# A nanobody against an HTH cro/C1-type domain-containing protein

The surface that this nanobody covered on its target, an HTH cro/C1-type domain-containing protein, consisted of an N-terminal strand and a neighbouring patch of helices and loops. It offered exposed backbone for hydrogen bonding, along with nonpolar side chains set among polar and charged ones.

Target sequence: MTLSIDARALVIESIQDGLAQGTLEIGEAVRRLRVEVTGLHQSQFAKMCKISVRTLVHIEHGEGNQTLKSLNSVFRPFGLKMGVVRIRRDFS

Starting nanobody sequence: EVQLVESGGGLVQPGGSLRLSCAASGFTFSDYFMSWVRQAPGKGLEWVADINPEGNFIYYVDSVKGRFTISRDNAKKSLYLQMNSLRAEDTAVYYCARTFRITVDPEELPHRGQGTLVTVSS

Predicted complex (target, then binder):
Amino acid sequence: MTLSIDARALVIESIQDGLAQGTLEIGEAVRRLRVEVTGLHQSQFAKMCKISVRTLVHIEHGEGNQTLKSLNSVFRPFGLKMGVVRIRRDFS
Amino acid sequence: EVQLVESGGGLVQPGGSLRLSCAASGFTFSDYFMSWVRQAPGKGLEWVADINPEGNFIYYVDSVKGRFTISRDNAKKSLYLQMNSLRAEDTAVYYCARTFRITVDPEELPHRGQGTLVTVSS
């Protein structure tokens, strides 16, 4: 599959925006990044992120006790990390 | 230690062709995304092309689509960039990079080679 780098960047930005707005669940975000951006199966992606396949499966399904470390490991290849967003408005 | 050594750059006239090569060592080449990035004079780094471990997901910057072809040979631990129909704006230092950094900012790449200069001039 051959795609534009700009199209890839737009997919990543759309996912980031959905996470920031609370309209996209973390597990689905990770699944979309894996499938749409990398084309990797879960075993390949888990290896790249240096986590177990079982951990990745739980992350994608929104199950179990997800550590900040494991979540950052799956977002790091995309230049993303877990963080906080401001919920108060009109103060910036 | 991760080592990436680019070669194949040179001076070429517009419309010409060059083939860049990258020899990789110090890691399991077949496990990684590989990239070509370039830096034009006075500019920042620009992504040119990315290829996944199996070679079945390939990305190009729009300005090179149809003219450049990225490929890899996992058995030889080598990455290639075939550049056809070269233009003056393709003039840059071209770097081979090992990374899975899918961002818009290639300046964050931790592992790239020394680069090979491509000059496209009349």

Nothing was measured in a laboratory: every structure and every effect was predicted by computation. Each variant was made from, and compared with, the best design so far, called the template. Numbering runs sequentially along each chain and follows no antibody scheme.

## Phe57 to Leu

In the binder's CDR2 loop, Phe57 lay against target Met1, Val37, Thr38 and Gly39. With Leu in its place, predicted binding remained about that of the template, which was kept. Leu57 still reached target Met1 and Thr38, suggesting that a smaller hydrophobic group supplied enough of the packing.

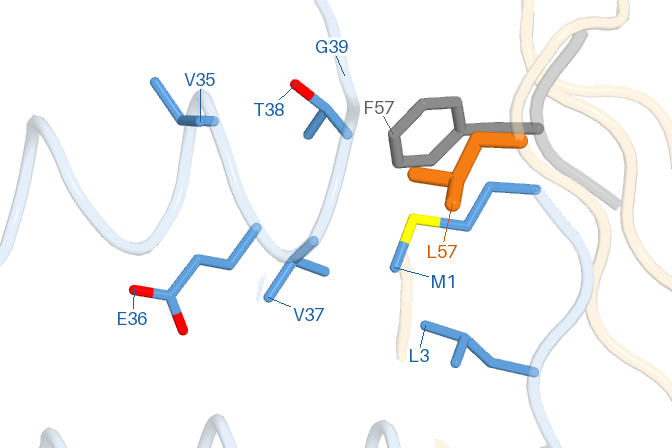
Phe57 to Leu, with the old side chain in gray, the new one in orange, and target residues including Met1, Val37 and Thr38 in blue. The close-ups each come from a single predicted structure, whose polar contacts are dashed; the text goes by what most predictions agree on, which may be fewer bonds.

## Ile58 to Ala

Binder Ile58 formed backbone hydrogen bonds with Met1 and Leu3 of the target strand. The Ala variant was predicted to be a weaker binder than the template, and it could not be placed reliably. Alanine has the same backbone groups, so the loss may reflect the greater preference of β-branched isoleucine for an extended strand.

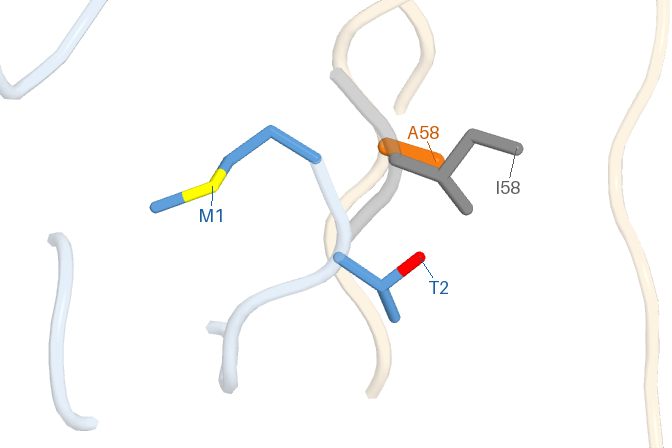
Ile58 to Ala, beside target Met1 and Thr2.

## Arg101 to Ser

Arg101, in the binder's CDR3 loop, only grazed target Arg76 and Pro77. Mutation to Ser made little difference to predicted binding and was not carried forward. Ser101 rested against target Pro77 and hydrogen-bonded to its backbone, so the long, positive side chain seemed dispensable.

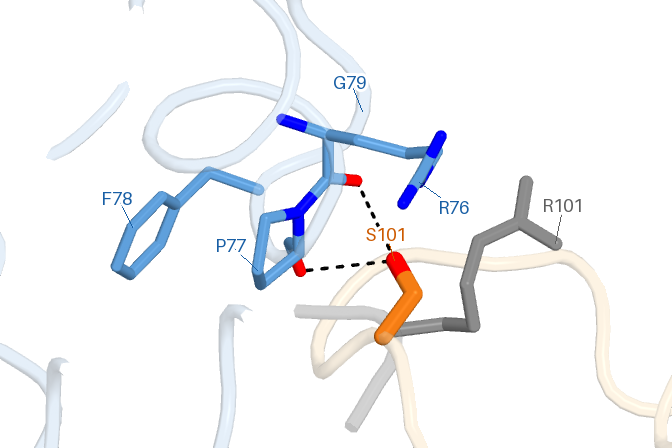
Arg101 to Ser, with target Arg76, Pro77, Phe78 and Gly79.

## Thr103 to His

Binder Thr103 made light contact with Phe78 and Gly79 in a target loop. Mutation to His appeared highly detrimental to computed binding. No dependable arrangement of the complex emerged. The sparse original contacts did not explain so large a loss, although an imidazole ring may need more room than this position allowed.

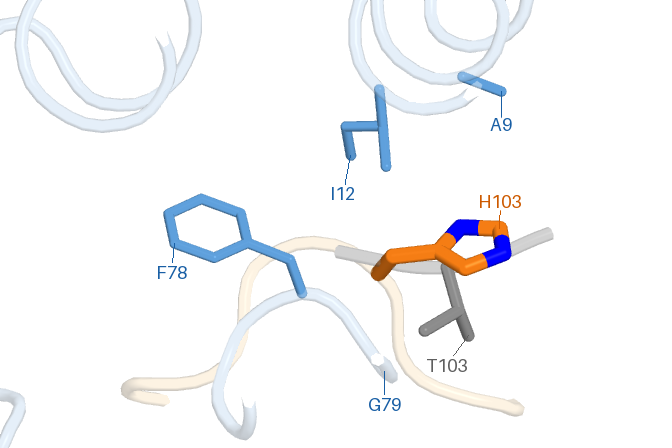
Thr103 to His, near target Ala9, Ile12, Phe78 and Gly79.

## Tyr59 to Phe

Binder Tyr59 leaned on target Leu3 and Arg8 and hydrogen-bonded to the backbone of target Val37. The Phe variant was predicted to be about as good a binder as the template, which stayed in place. Phe59 lost the hydrogen bond but touched all three residues, implying that the ring mattered more than its hydroxyl.

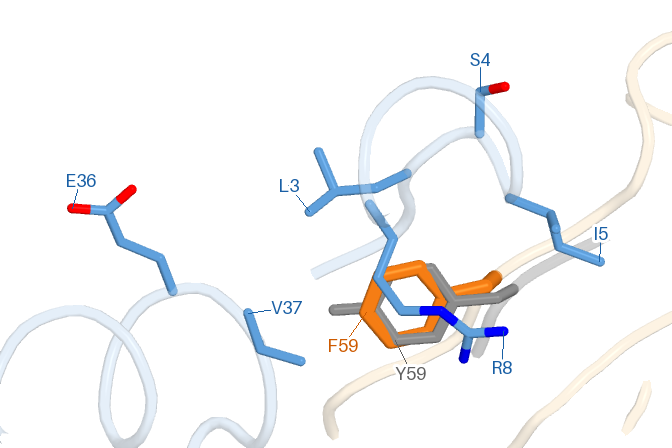
Tyr59 to Phe, among target residues including Leu3, Arg8 and Val37.

## Glu54 to Lys

Glu54 of the binder's CDR2 formed a hydrogen bond with Gln44 on a target helix. Carrying Lys here, the nanobody underperformed the template in predicted binding, and its position on the target became uncertain. One possible cause was repulsion from target Lys47, about a helical turn from Gln44.

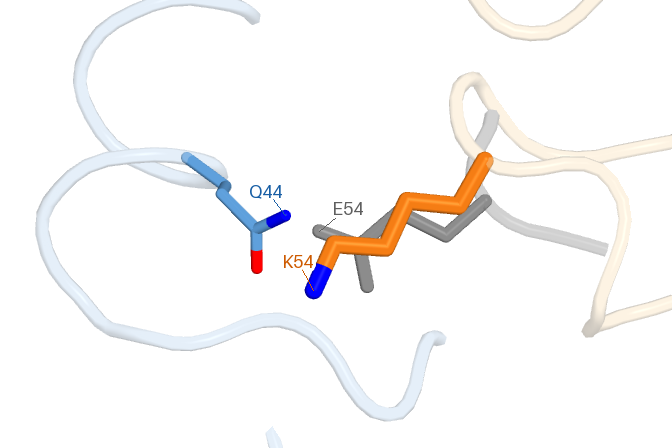
Glu54 to Lys, with target Gln44.

## Phe100 to Ile

Phe100 of the binder's CDR3 sat against target Met48 and Pro77. After mutation to Ile, computed binding was essentially unchanged, and the template was retained. Ile100 merely brushed target Pro77, which suggested that the aromatic packing had brought little net benefit.

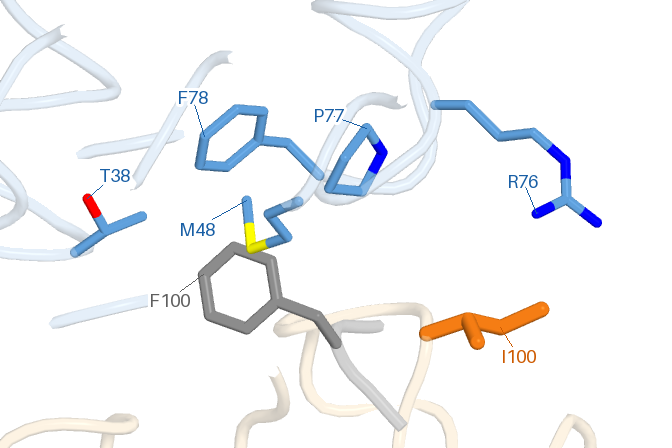
Phe100 to Ile, with target residues including Met48 and Pro77.

## Arg101 to Glu

Binder Arg101, at the fringe of target Arg76 and Pro77, was next changed to Glu. This variant was predicted to be a far weaker binder than the template and gave no trustworthy bound structure. Since Ser had been tolerated, the acid was a likelier cause than the missing positive charge. A carboxylate could be repelled by backbone oxygens around target Pro77.

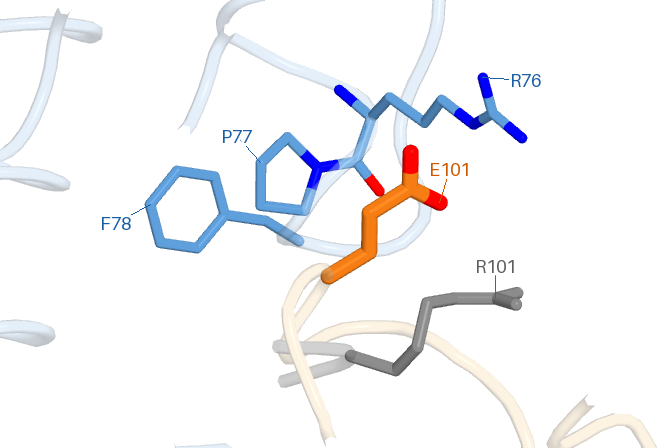
Arg101 to Glu, overlaid on the template's pose beside target Arg76, Pro77 and Phe78.

## Phe100 to Met

Flexible Met replaced the ring of binder Phe100, which had contacted target Met48 and Pro77. The mutation had no appreciable effect on predicted binding and was not adopted. Met100 held no lasting contact with the target, a further sign that the interface did not depend on packing here.

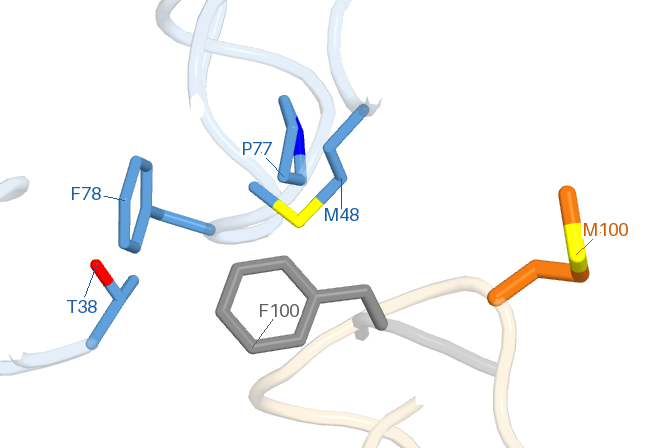
Phe100 to Met, with target Thr38, Met48, Pro77 and Phe78.

## Thr103 to Met

Binder Thr103, which just reached target Phe78 and Gly79, was changed to Met. The mutation appeared detrimental to modelled binding, and the new contacts could not be assigned with confidence. Both Met and His are larger than Thr and lack its β-branch, so crowding or an altered CDR3 shape could account for both losses.

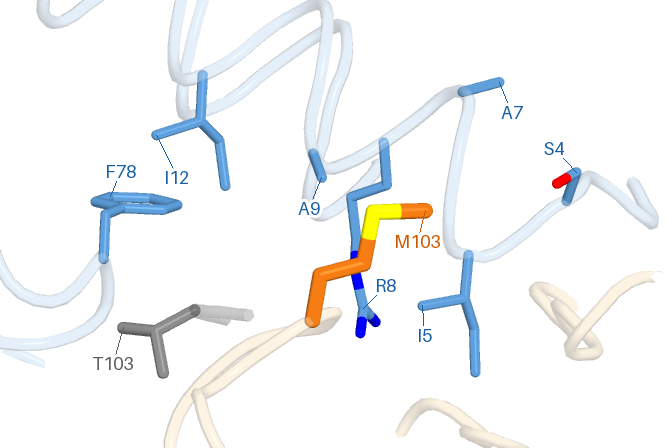
Thr103 to Met, overlaid on the template's pose near target Arg8, Ala9, Ile12 and Phe78.

## Glu54 to Val

Binder Glu54, the hydrogen-bond partner of target Gln44, was changed to Val. The variant was predicted to be a better binder than the template and took its place. Val54 touched target Leu40 and Gln44 only lightly, so contacts alone did not explain the gain. A compact nonpolar group may have suited the edge of Leu40 better than a charged one, which is costly to draw out of water.

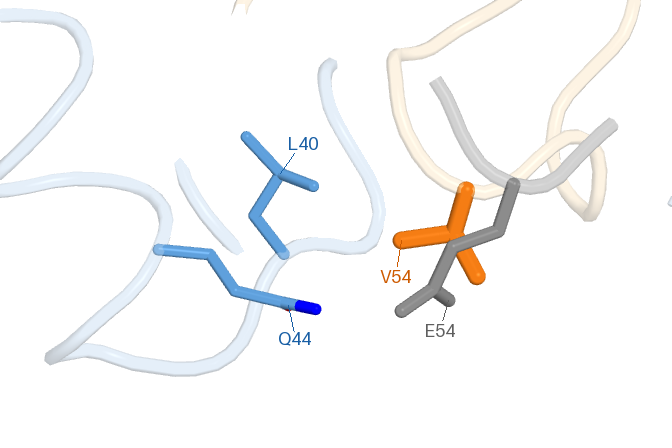
Glu54 to Val, beside target Leu40 and Gln44.

## Phe33 to Asn

In the Val54 template, Phe33 of the binder's CDR1 rested on target Thr38 and Met48. With Asn here, the nanobody fell far short of the template in predicted binding. It had no well-defined placement, plausibly because a short polar amide could not cover the nonpolar surface that the ring had occupied.

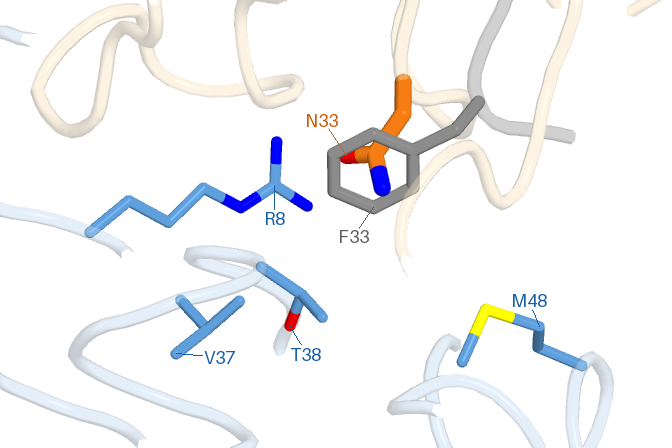
Phe33 to Asn, with target Arg8, Val37, Thr38 and Met48.

## Phe100 to Asp

In the same template, binder Phe100 lay against target Arg76. On mutation to Asp, predicted binding improved, and the variant carrying Val54 and Asp100 became the template. Asp100 only skimmed target Pro77, while binder Val54 settled onto target Leu40.

Because Ile and Met had been tolerated with little or no contact, position 100 was probably rather exposed. Asp may have offered better hydration and a loose attraction to target Arg76, although no salt bridge was seen.

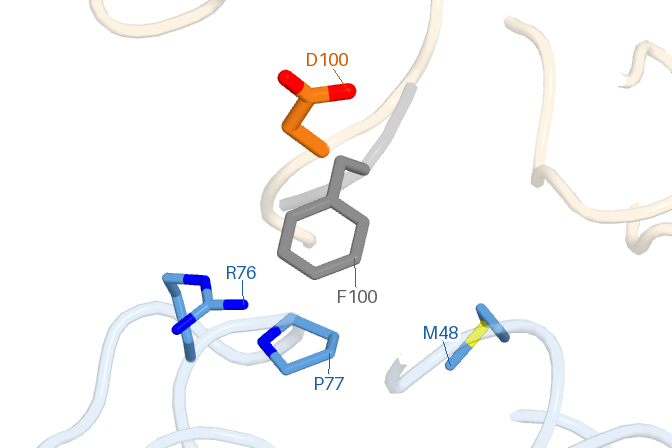
Phe100 to Asp, with target Met48, Arg76 and Pro77.

## Val54 to Phe

Binder Val54 now nestled against target Leu40 and Gln44. The Phe variant was predicted to be a weaker binder than the template. Phe54 kept both contacts and added target His41. Elsewhere, binder Phe33 lost target Met48, and binder Phe57 exchanged target Leu3 for Glu36. The bulky ring may have gained its extra contact by shifting the rest of the interface.

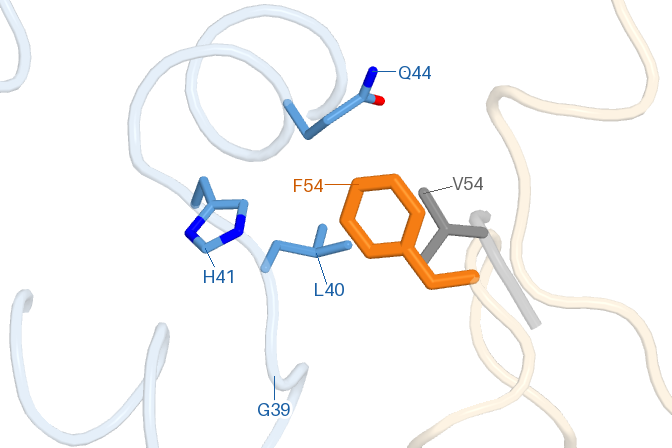
Val54 to Phe, near target Gly39, Leu40, His41 and Gln44.

## Ile102 to Leu

Ile102 of the binder's CDR3 fitted against target Arg8, Val37 and Phe78, with a backbone hydrogen bond to target Pro77. Mutation to Leu appeared beneficial to computed binding, and Leu102 joined Val54 and Asp100 in the template.

Leu102 kept the hydrogen bond and the contacts with target Arg8 and Phe78 but gave up Val37, while binder Phe57 gained target Glu36. Since Ile and Leu are isomers, the advantage probably came from shape, with the branch one carbon farther from the backbone.

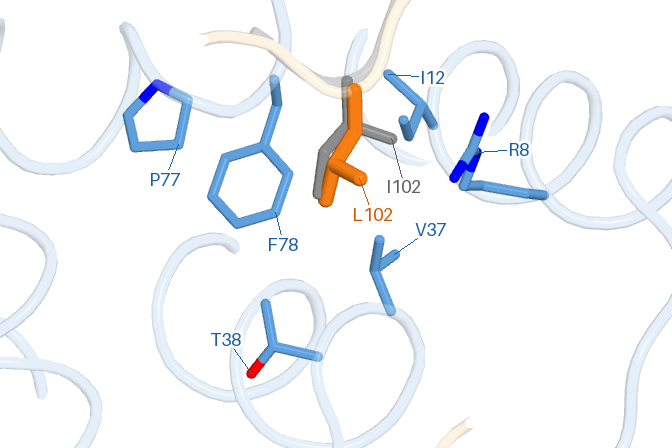
Ile102 to Leu, among target residues including Arg8, Val37, Pro77 and Phe78.

## Leu102 to Gly

Binder Leu102, which contacted target Arg8 and Phe78 and bonded to the backbone of Pro77, was changed to Gly. The mutation was predicted to impair binding severely and left the bound geometry unresolved. Removing the side chain presumably emptied a hydrophobic site and loosened the loop that presented the hydrogen bond.

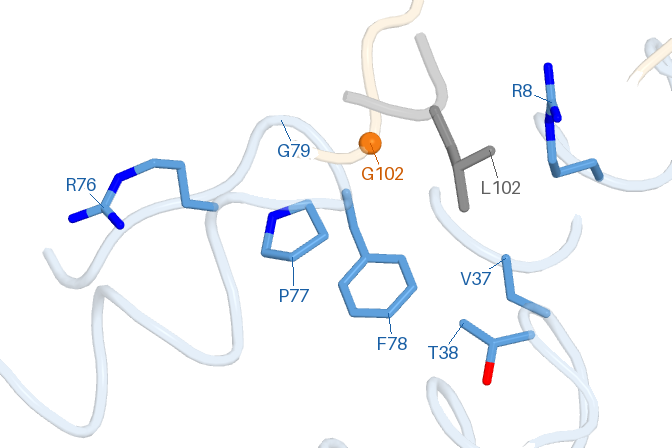
Leu102 to Gly, overlaid on the template's pose near target Arg8, Pro77 and Phe78.

## Phe33 to Tyr

Binder Phe33 still lay on target Thr38 and Met48, and mutation to Tyr added a single hydroxyl. The variant was predicted to be a far worse binder than the template. Tyr33 retained both contacts and hydrogen-bonded to the backbone of target Val37, but binder Phe57 lost target Leu3 and Glu36. Burying and accommodating the hydroxyl may have cost more than the new bond returned.

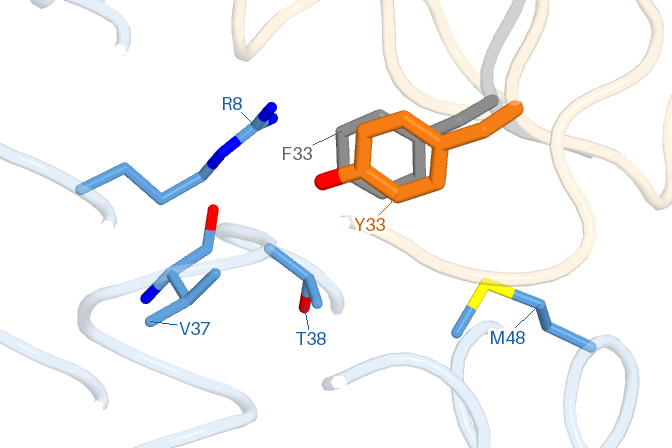
Phe33 to Tyr, with target Arg8, Val37, Thr38 and Met48.

## Leu102 to Arg

Arg replaced binder Leu102, whose side chain lay against target Arg8 and Phe78. This nanobody greatly underperformed the template in predicted binding, and no reliable complex was obtained. A long cationic group was probably ill suited to a site that accepted Ile and Leu, especially beside the target's own Arg8.

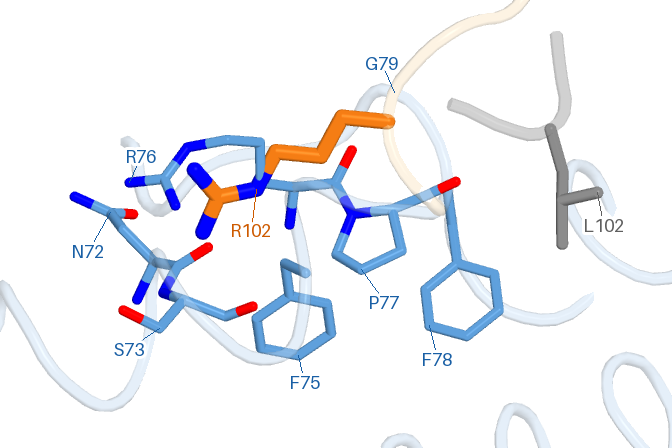
Leu102 to Arg, overlaid on the template's pose near target Arg76, Pro77 and Phe78.

## The final design

The best design of the series carried three mutations: Glu54 to Val, Phe100 to Asp and Ile102 to Leu. Its predicted binding ranked far above that of the starting nanobody, and its interface was modelled with confidence.

Final sequence: EVQLVESGGGLVQPGGSLRLSCAASGFTFSDYFMSWVRQAPGKGLEWVADINPVGNFIYYVDSVKGRFTISRDNAKKSLYLQMNSLRAEDTAVYYCARTDRLTVDPEELPHRGQGTLVTVSS

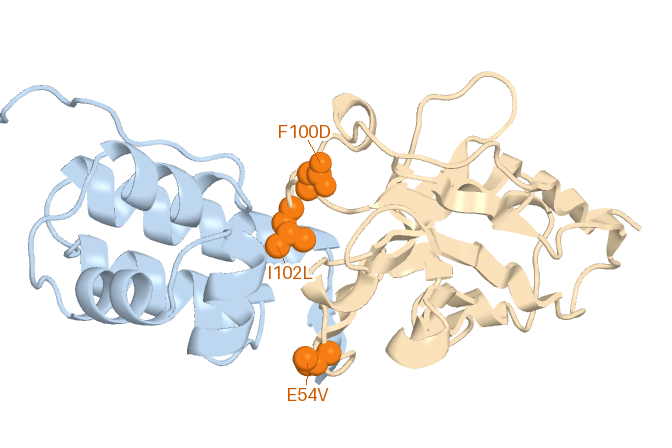
The whole final complex, with the target in pale blue, the binder in pale orange, and the side chains that differ from the start as orange spheres.

## What the target wants from a binder

The predictions favored a binder that paired with the target's N-terminal strand, here through the backbones of binder Asn56, Ile58 and Tyr60. Along this binder segment, position 58 preferred Ile to Ala, position 57 accepted hydrophobic Phe or Leu, and position 59 accepted aromatic Tyr or Phe. A salt bridge from binder Asp50 to target Arg8 was present in both the starting and final designs but was not tested.

Two nonpolar binder side chains appeared to anchor the rest: Phe33 on target Thr38 and Met48, and Leu102 on target Arg8 and Phe78. Among the binder's lighter contacts, the predictions favored compact Val at 54, acidic Asp at 100, Arg or Ser at 101, and small Thr at 103.

They disfavored polar groups at binder position 33, Gly or Arg at 102, charge or a bulky ring at 54, and larger residues at 103. Charge preferences were local, since an acid helped predicted binding at 100 and greatly harmed it at 101. An added contact or hydrogen bond was no guarantee of a gain when packing was lost elsewhere.